Side-chain swaps in a nanobody designed against a Henunavirus DUF4365 protein

The target is a DUF4365 domain-containing protein from Henunavirus.

Target sequence: MSQVSTETPEQILGREPAALERQALGDNFIPFHRIGDYVEGNHETGNGEIDAIVLFKIPNQGYVWACRFKGGTDYYPQDYLKKVAKPV

Starting nanobody, numbered sequentially along the chain: EVQLVESGGGVVQPGGSLRLSCVASRITSRSKIMAWYRQTPGNQRDWLATILSPRFTYYADSVKGRFTVSRDNAKNTVYLQMNSLRPEDTALYYCRDEVRDYWGQGTLVTVSS

Co-folded model of the target and the binder:
């Protein structure tokens, strides 16, 4: 059973969505993470706060939500990241 | 406005190697999801490779094992290392910003004896 989000696309992504992102969100393809979530990759990637979430297509694999850390330049598929407690 | 400029194309013998570069200029974003495509006359552009990060790269079956995509974020440059080239690899090669849907002008690769 899917959960119905009451968030707008702009609230989910923290910006005006591109047309494809708007369509995906309208089709209930919702990213697991949110802007501001504190997440963990691995020891090489480390931990950080998500500051961007984007949709892109990998031909022959489909659509993927990808996240970027605040201060970083690389994107990671959302399934690679786990929400963790923010440091105190 | 984003401008993508490919370079490194040329004429090479079968079995040879080339490294293509894609330099991004006038980018205000800190990061990009970048891809390589190629096109022969009369055909659609074929996807070859995508890079999200050094750890997350993806390849079309036709080039997996021969081509490697990589990136130098300090130089705003994406590379395509092409090894074991075949005459069938002859094409115009493009880089693309997958998030913003910008394309470069292309660089020509010719593989012939």

All structures and binding changes described here are computed predictions, and none has been confirmed by measurement.

Round 1 changes arginine 30 to histidine in the binder's CDR1. Modelled in complex with the target, the variant seemingly binds about as well as the starting design. Arg30 forms a salt bridge with target Asp51 and a hydrogen bond to the target's Gly72 backbone, but also lies against the like-charged target Arg68. His30 only grazes target Arg68 and Tyr75, so lost attraction may be offset by reduced repulsion. The starting design remains the parent sequence, on which new swaps are made.

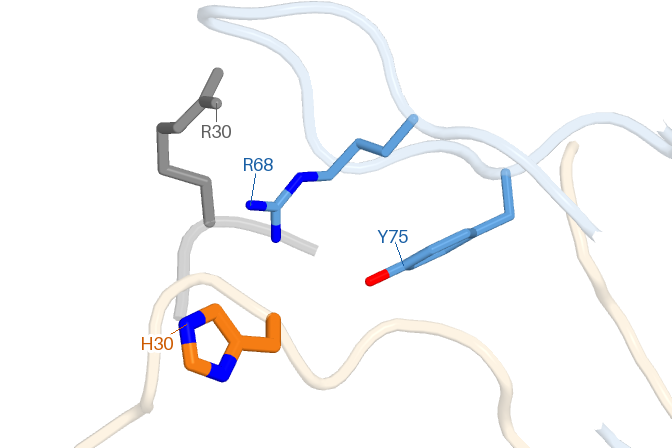
Arginine 30 to histidine near target Arg68 and Tyr75, with the old binder overlaid on the new pose (old side chain gray, new orange, target residues blue). Dashes in these pictures mark polar contacts in a single prediction; the text follows the consensus of the predictions, so the two can differ.

Round 2 combines serine 53 to alanine and arginine 55 to lysine in CDR2 with glutamate 98 to lysine in CDR3. Predicted affinity, set against the parent sequence, comes out far behind. In the parent, Ser53 rests on target Asp74 and Arg55 pairs with target Glu44, while Glu98 has no consistent partner. The variant cannot be placed reliably on the target, so the cause is unresolved, and it is discarded.

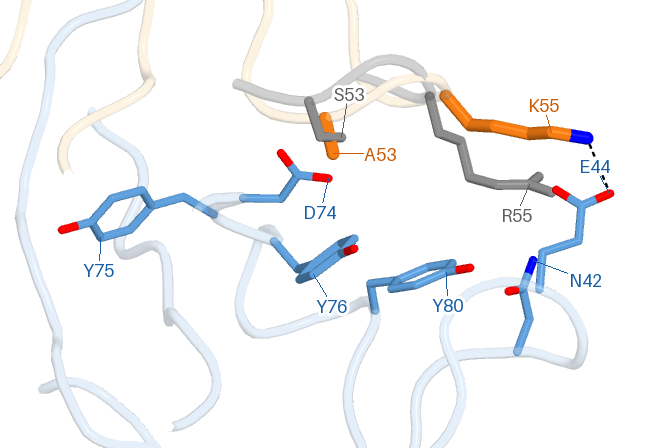
Serine 53 to alanine and arginine 55 to lysine, with target Glu44, Asp74 and Tyr80.

Round 3 changes lysine 32 to tyrosine in CDR1 and arginine 55 to lysine. The likely effect is that modelled binding gets neither stronger nor weaker. Tyr32 settles against target Thr73, which Lys32 only brushes. Lys55 preserves the salt bridge to target Glu44 and also meets target Tyr80, suggesting that either positive side chain can serve here. The parent sequence is unchanged.

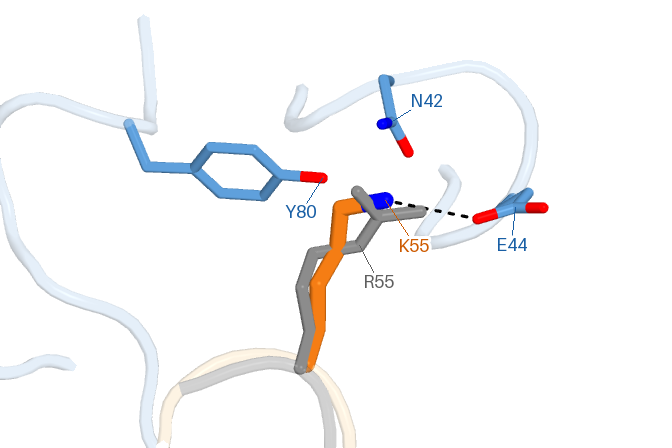
Arginine 55 to lysine, with target Asn42, Glu44 and Tyr80.

Round 4 changes arginine 30 to lysine, lysine 32 to tyrosine and glutamate 98 to lysine. The modelled variant is seemingly a weaker binder and is not kept. Of the original residues, only Arg30 engages the target appreciably, through the target's Asp51, Arg68 and Gly72. Lysine retains its charge but not its broad hydrogen-bonding group, although without a dependable structure the loss cannot be assigned to that swap.

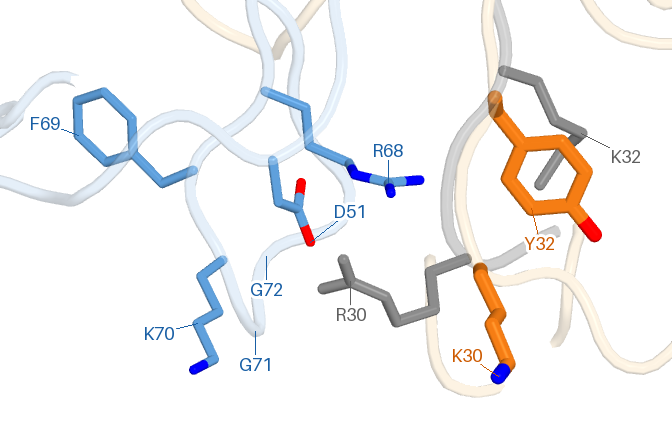
Arginine 30 to lysine and lysine 32 to tyrosine, with target Asp51, Arg68 and Gly72.

Round 5 alters CDR2 with arginine 55 to tyrosine, phenylalanine 56 to proline and tyrosine 58 to arginine. Computed affinity falls far behind that of the parent sequence, which stays. The binder's Phe56 normally covers target Tyr76, Pro77 and Tyr80, and its Tyr58 lies on target Ile58 and Gln61. The swaps remove both rings and the charge facing target Glu44, and proline also constrains the backbone. Any of these could explain why no convincing complex emerges.

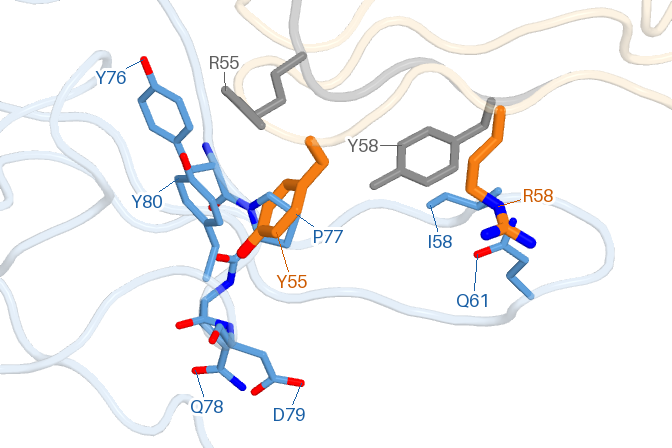
Arginine 55 to tyrosine and tyrosine 58 to arginine, overlaid on the parent pose beside target Ile58, Gln61 and Tyr80.

Round 6 brings isoleucine 33 to methionine in CDR1 together with leucine 52 to tyrosine and tyrosine 58 to threonine in CDR2. The expected effect is much weaker binding. Ile33 and Leu52 share a hydrophobic patch formed by target Phe56 and Tyr75. A tyrosine might crowd that patch, and threonine might fall short of target Ile58, but the variant's position is too uncertain to tell. The swaps are dropped.

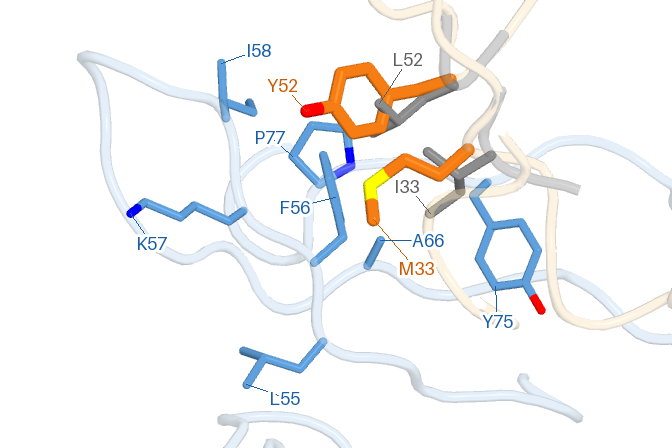
Leucine 52 to tyrosine and isoleucine 33 to methionine, overlaid on the parent pose beside target Phe56, Tyr75 and Pro77.

Round 7 changes leucine 52 to valine alone. Modelled with the target, this variant appears to be a far weaker binder and is rejected. Leu52 touches target Phe56, Tyr75 and Pro77, and its backbone hydrogen-bonds to that of Tyr75. Valine is also hydrophobic, but it is shorter and branches next to the backbone. No reliable binding mode remains, which suggests that this site depends on shape as well as hydrophobicity.

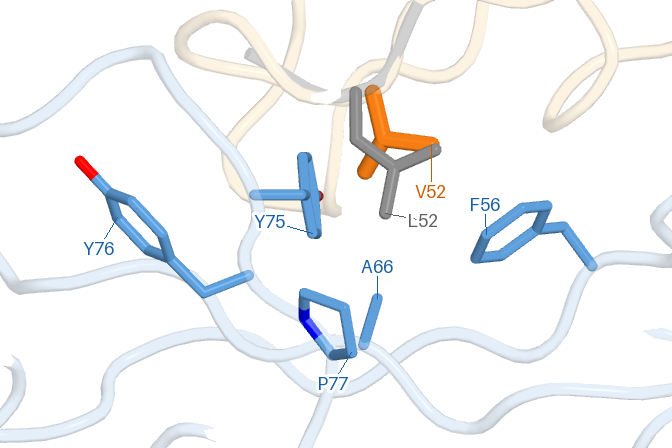
Leucine 52 to valine, overlaid on the parent pose beside target Phe56, Tyr75 and Pro77.

Round 8 changes arginine 30 to lysine, isoleucine 33 to alanine and arginine 55 to lysine. Predicted affinity comes out far ahead, and the variant becomes the parent sequence. Lys30 gives up the arginine's contacts, including the close approach to positive target Arg68, and only skims target Thr73. Ala33 still meets target Phe56 and Tyr75, while Lys55 keeps the bridge to target Glu44 and adds packing and a hydrogen bond with target Tyr80.

Elsewhere, the binder's Thr50 reaches target Ile58 and its Glu98 and Val99 reach target Phe56, although its Leu52 leaves target Pro77. The smaller alanine may let CDR3 close in on the aromatic patch, but the contribution of each swap is not isolated.

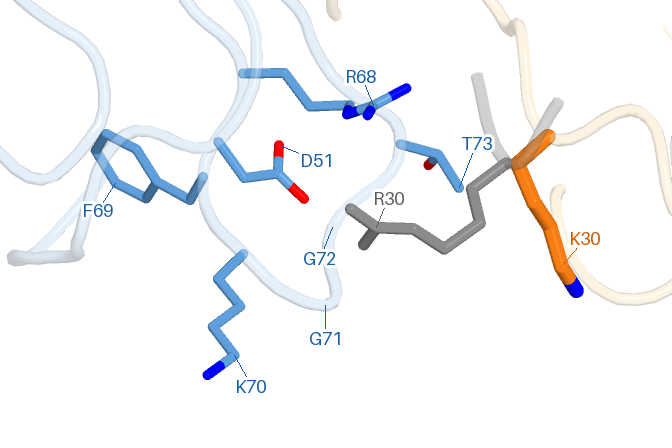
Arginine 30 to lysine, with target Asp51, Arg68, Gly72 and Thr73.

Round 9 changes serine 53 to threonine. The likely effect is that computed binding gets much weaker, so serine stays. Both side chains sit against target Asp74 and Tyr76, but with threonine the neighbouring binder residue Leu52 loses its packing and backbone hydrogen bond with target Tyr75. The extra methyl group probably displaces this stretch of CDR2, so that the cost appears next door to the swap.

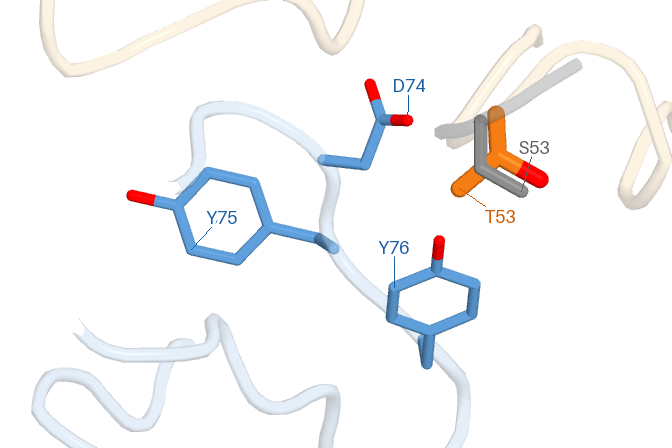
Serine 53 to threonine, with target Asp74, Tyr75 and Tyr76.

Round 10 combines tyrosine 58 to glycine, glutamate 98 to aspartate and valine 99 to isoleucine. In the model, the variant is seemingly a much weaker binder. Glycine removes the ring that lies on target Ile58 and Gln61, and the other swaps reshape CDR3 where it meets target Phe56 and Tyr75. Losing the ring is a plausible cause, but there is no trustworthy complex to confirm it. None of the swaps is retained.

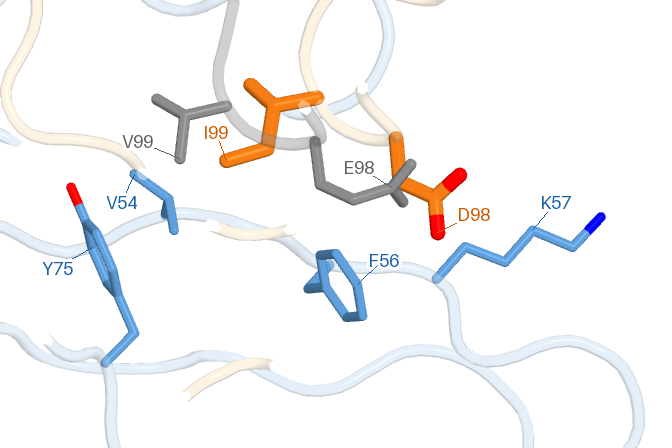
Valine 99 to isoleucine and glutamate 98 to aspartate, with target Val54, Phe56 and Tyr75.

Round 11 changes lysine 32 to arginine, alanine 33 to tryptophan and, in CDR2, tyrosine 59 to tryptophan. Set against the parent sequence, predicted affinity trails by a wide margin, and the variant is set aside. In the parent, Lys32 contacts target Thr73, Ala33 lies against target Phe56 and Tyr75, and Tyr59 makes a backbone hydrogen bond to target Asn60. Tryptophan may not fit where alanine does, though this is conjecture because the variant has no well-defined placement.

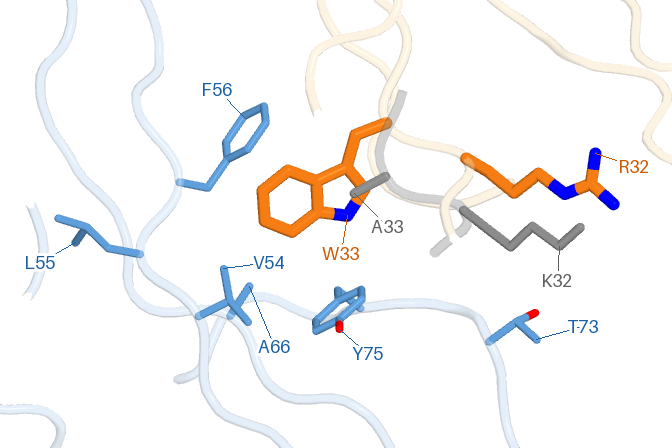
Alanine 33 to tryptophan and lysine 32 to arginine, with target Phe56, Thr73 and Tyr75.

Round 12 changes the binder's phenylalanine 56 to isoleucine and glutamate 98 to aspartate. Binding is expected to get weaker, and the parent sequence stands. Ile56 still meets target Tyr76, Pro77 and Tyr80, Asp98 still meets target Phe56, and the binder's Leu52 even regains target Pro77. The contacts therefore do not explain the loss, although a flat ring may suit those tyrosines and proline better than a branched chain does.

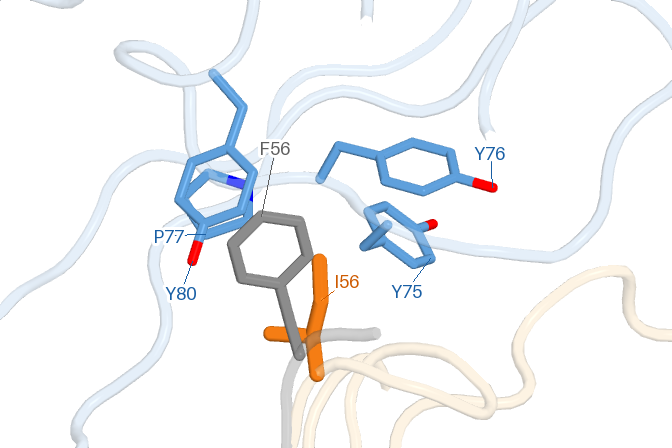
Binder phenylalanine 56 to isoleucine, with target Tyr76, Pro77 and Tyr80.

Round 13 changes leucine 52 to methionine. The variant, modelled in complex, is seemingly a weaker binder, so leucine stays. Met52 keeps the contacts with target Phe56 and Tyr75, including the backbone hydrogen bond, and extends to target Ile58, Ala66 and Pro77. Touching more of the target does not help here, perhaps because flexible methionine costs more to hold in place.

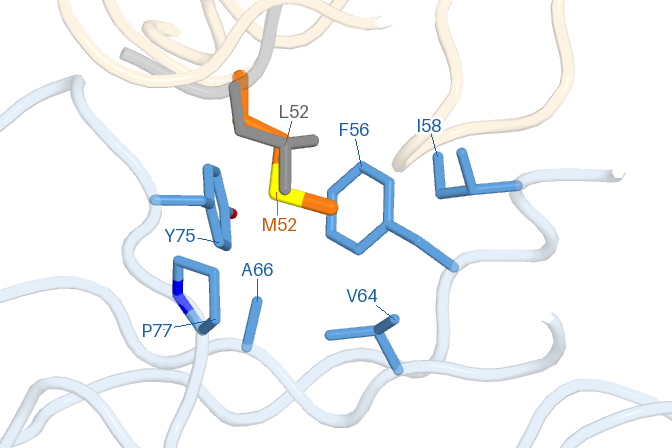
Leucine 52 to methionine, with target Phe56, Ile58, Ala66, Tyr75 and Pro77.

Round 14 changes lysine 32 to tyrosine and glutamate 98 to lysine. Computed affinity comes out ahead, and both swaps enter the parent sequence. The contacts offer no clear reason: Tyr32 only brushes target Thr73 and Tyr75, whereas Lys32 rests on Thr73. Lys98 meets target Phe56 as glutamate does, and the binder's Thr50 loses target Ile58. This variant differs from that of round 4 only in having Ala33 and Lys55, so the value of a swap appears to depend on its surroundings.

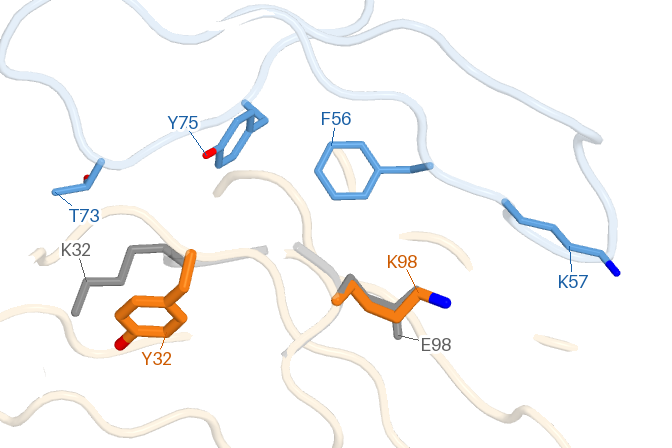
Glutamate 98 to lysine and lysine 32 to tyrosine, with target Phe56, Lys57, Thr73 and Tyr75.

Round 15 changes tyrosine 32 to glutamate and leucine 52 to arginine. The predicted effect is that binding gets far weaker, and neither swap is kept. Tyr32 has only glancing contacts in the parent, whereas Leu52 sits on target Phe56 and Tyr75. A long, charged side chain on that hydrophobic patch is the likelier problem, although the model finds no dependable arrangement to inspect.

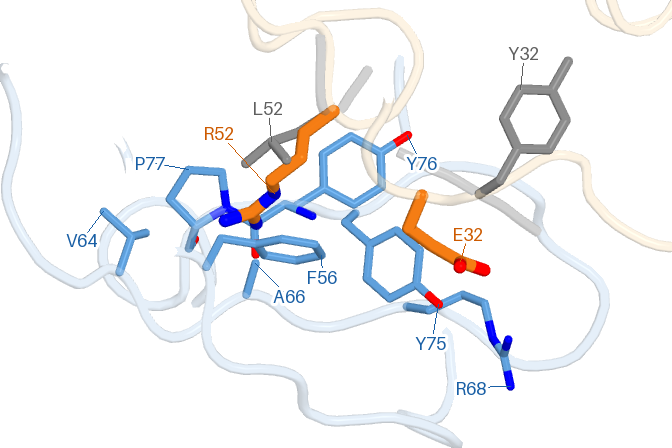
Leucine 52 to arginine and tyrosine 32 to glutamate, overlaid on the parent pose beside target Phe56, Arg68 and Tyr75.

Round 16 changes valine 99 to isoleucine. The modelled variant is seemingly no different as a binder, and valine stays. Either residue lies against target Phe56 and Tyr75, so the added carbon appears to be accommodated without benefit. This points to the other swaps as the more probable causes of the loss in round 10.

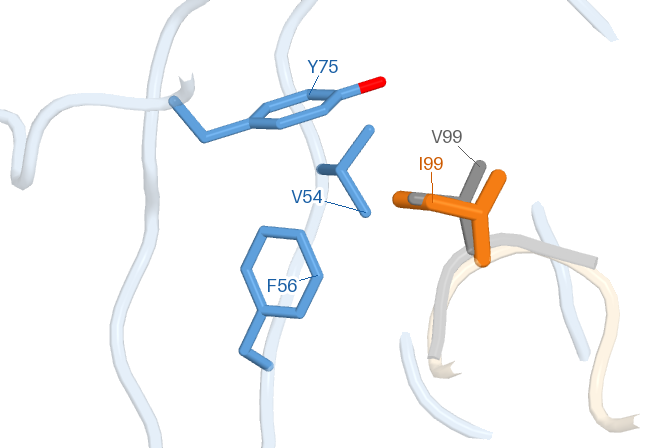
Valine 99 to isoleucine, with target Val54, Phe56 and Tyr75.

Round 17 changes proline 54 to leucine and phenylalanine 56 to isoleucine in CDR2. Predicted affinity comes out far behind the parent sequence, which is retained. Pro54 scarcely reaches target Asp74, but its rigid ring may shape the loop, while binder Phe56 covers target Tyr76, Pro77 and Tyr80. Isoleucine again accompanies a loss, as in round 12, but the complex is poorly defined and the effects cannot be separated.

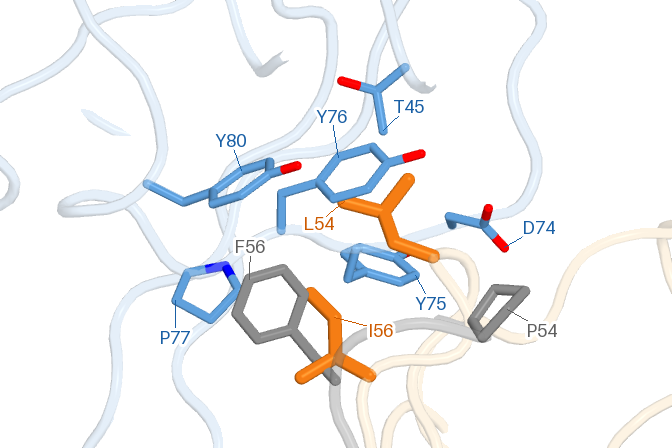
Proline 54 to leucine and phenylalanine 56 to isoleucine, overlaid on the parent pose beside target Asp74, Tyr76, Pro77 and Tyr80.

Round 18 changes lysine 30 to glutamine. Binding is expected to get neither stronger nor weaker, and lysine stays. Lys30 merely grazes target Thr73 and Gln30 finds no lasting partner, so a positive charge here seems to matter little in this parent sequence.

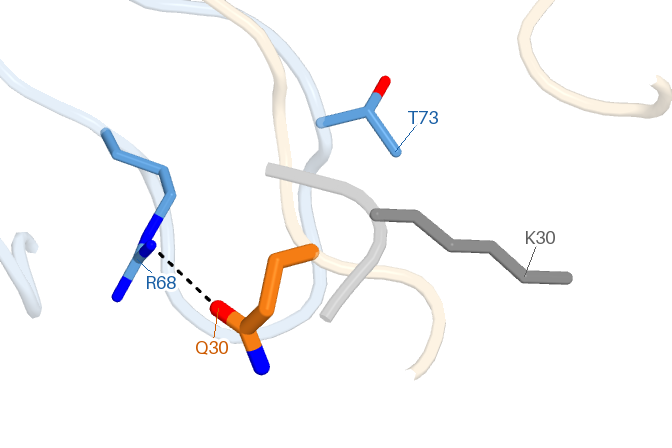
Lysine 30 to glutamine, with target Arg68 and Thr73.

Round 19 changes serine 31 to methionine in CDR1. Modelled in complex with the target, the variant is seemingly a stronger binder and is adopted. Ser31 hydrogen-bonds to target Arg68 and lies against it and target Thr73, whereas Met31 only skims Thr73. Its neighbours, however, gain contacts: binder Lys30 now rests on target Thr73, and binder Tyr32 on target Arg68 and Thr73. The benefit is probably indirect, arising from a shift in the loop that brings the tyrosine ring against the arginine.

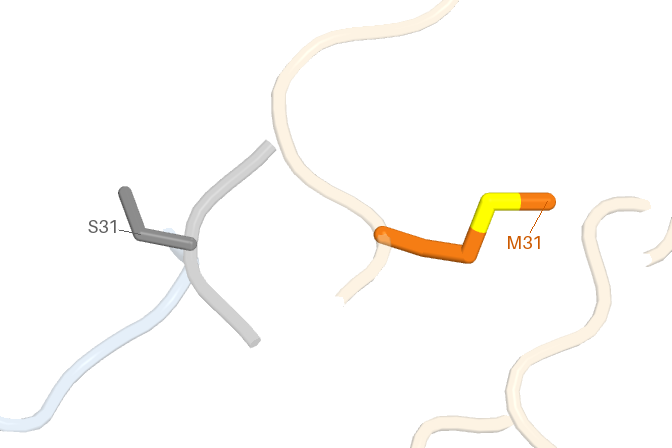
Serine 31 to methionine, with the old binder overlaid on the new pose and no target residue near enough to draw.

The best design overall carries Lys30, Ala33 and Lys55 from round 8, Tyr32 and Lys98 from round 14, and Met31 from round 19. It is predicted to bind far better than the starting nanobody, and its interface is modelled with confidence.

Final sequence: EVQLVESGGGVVQPGGSLRLSCVASRITSKMYAMAWYRQTPGNQRDWLATILSPKFTYYADSVKGRFTVSRDNAKNTVYLQMNSLRPEDTALYYCRDKVRDYWGQGTLVTVSS

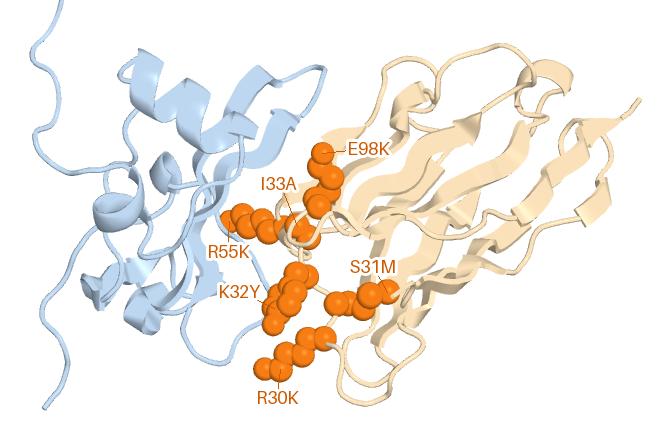
The whole final complex, with the target pale blue, the binder pale orange and side chains that differ from the start as orange spheres.

The predictions favor a binder that fits closely over the target's aromatic surface, chiefly through CDR2. They prefer leucine at 52, lying on target Phe56, Tyr75 and Pro77 with a backbone hydrogen bond to Tyr75, and a small serine at 53 against target Asp74 and Tyr76. Aromatic rings seem preferred at 56, facing target Tyr76, Pro77 and Tyr80, and at 58, facing target Ile58 and Gln61, though that evidence comes from combined swaps. The binder's Tyr59 adds a backbone hydrogen bond to target Asn60. Framework residues, never varied, also take part: Trp47 covers target Ile58 to Asn60, Arg71 pairs with target Asp74, and Asn73 hydrogen-bonds to target Thr73.

Around target Phe56, the favored combination is a small alanine at 33, lysine at 98 and valine or isoleucine at 99. Methionine at 31 is favored alongside a tyrosine at 32 that lies on target Arg68, Thr73 and Tyr75. Binder positions 30 and 55 appear more tolerant, and Lys55 is not among the final contacts. The predictions argue most directly against valine or methionine at 52 and threonine at 53. With less certainty, they also disfavor bulk at 33, a large or charged residue at 52, and removal of the rings at 54, 56 and 58.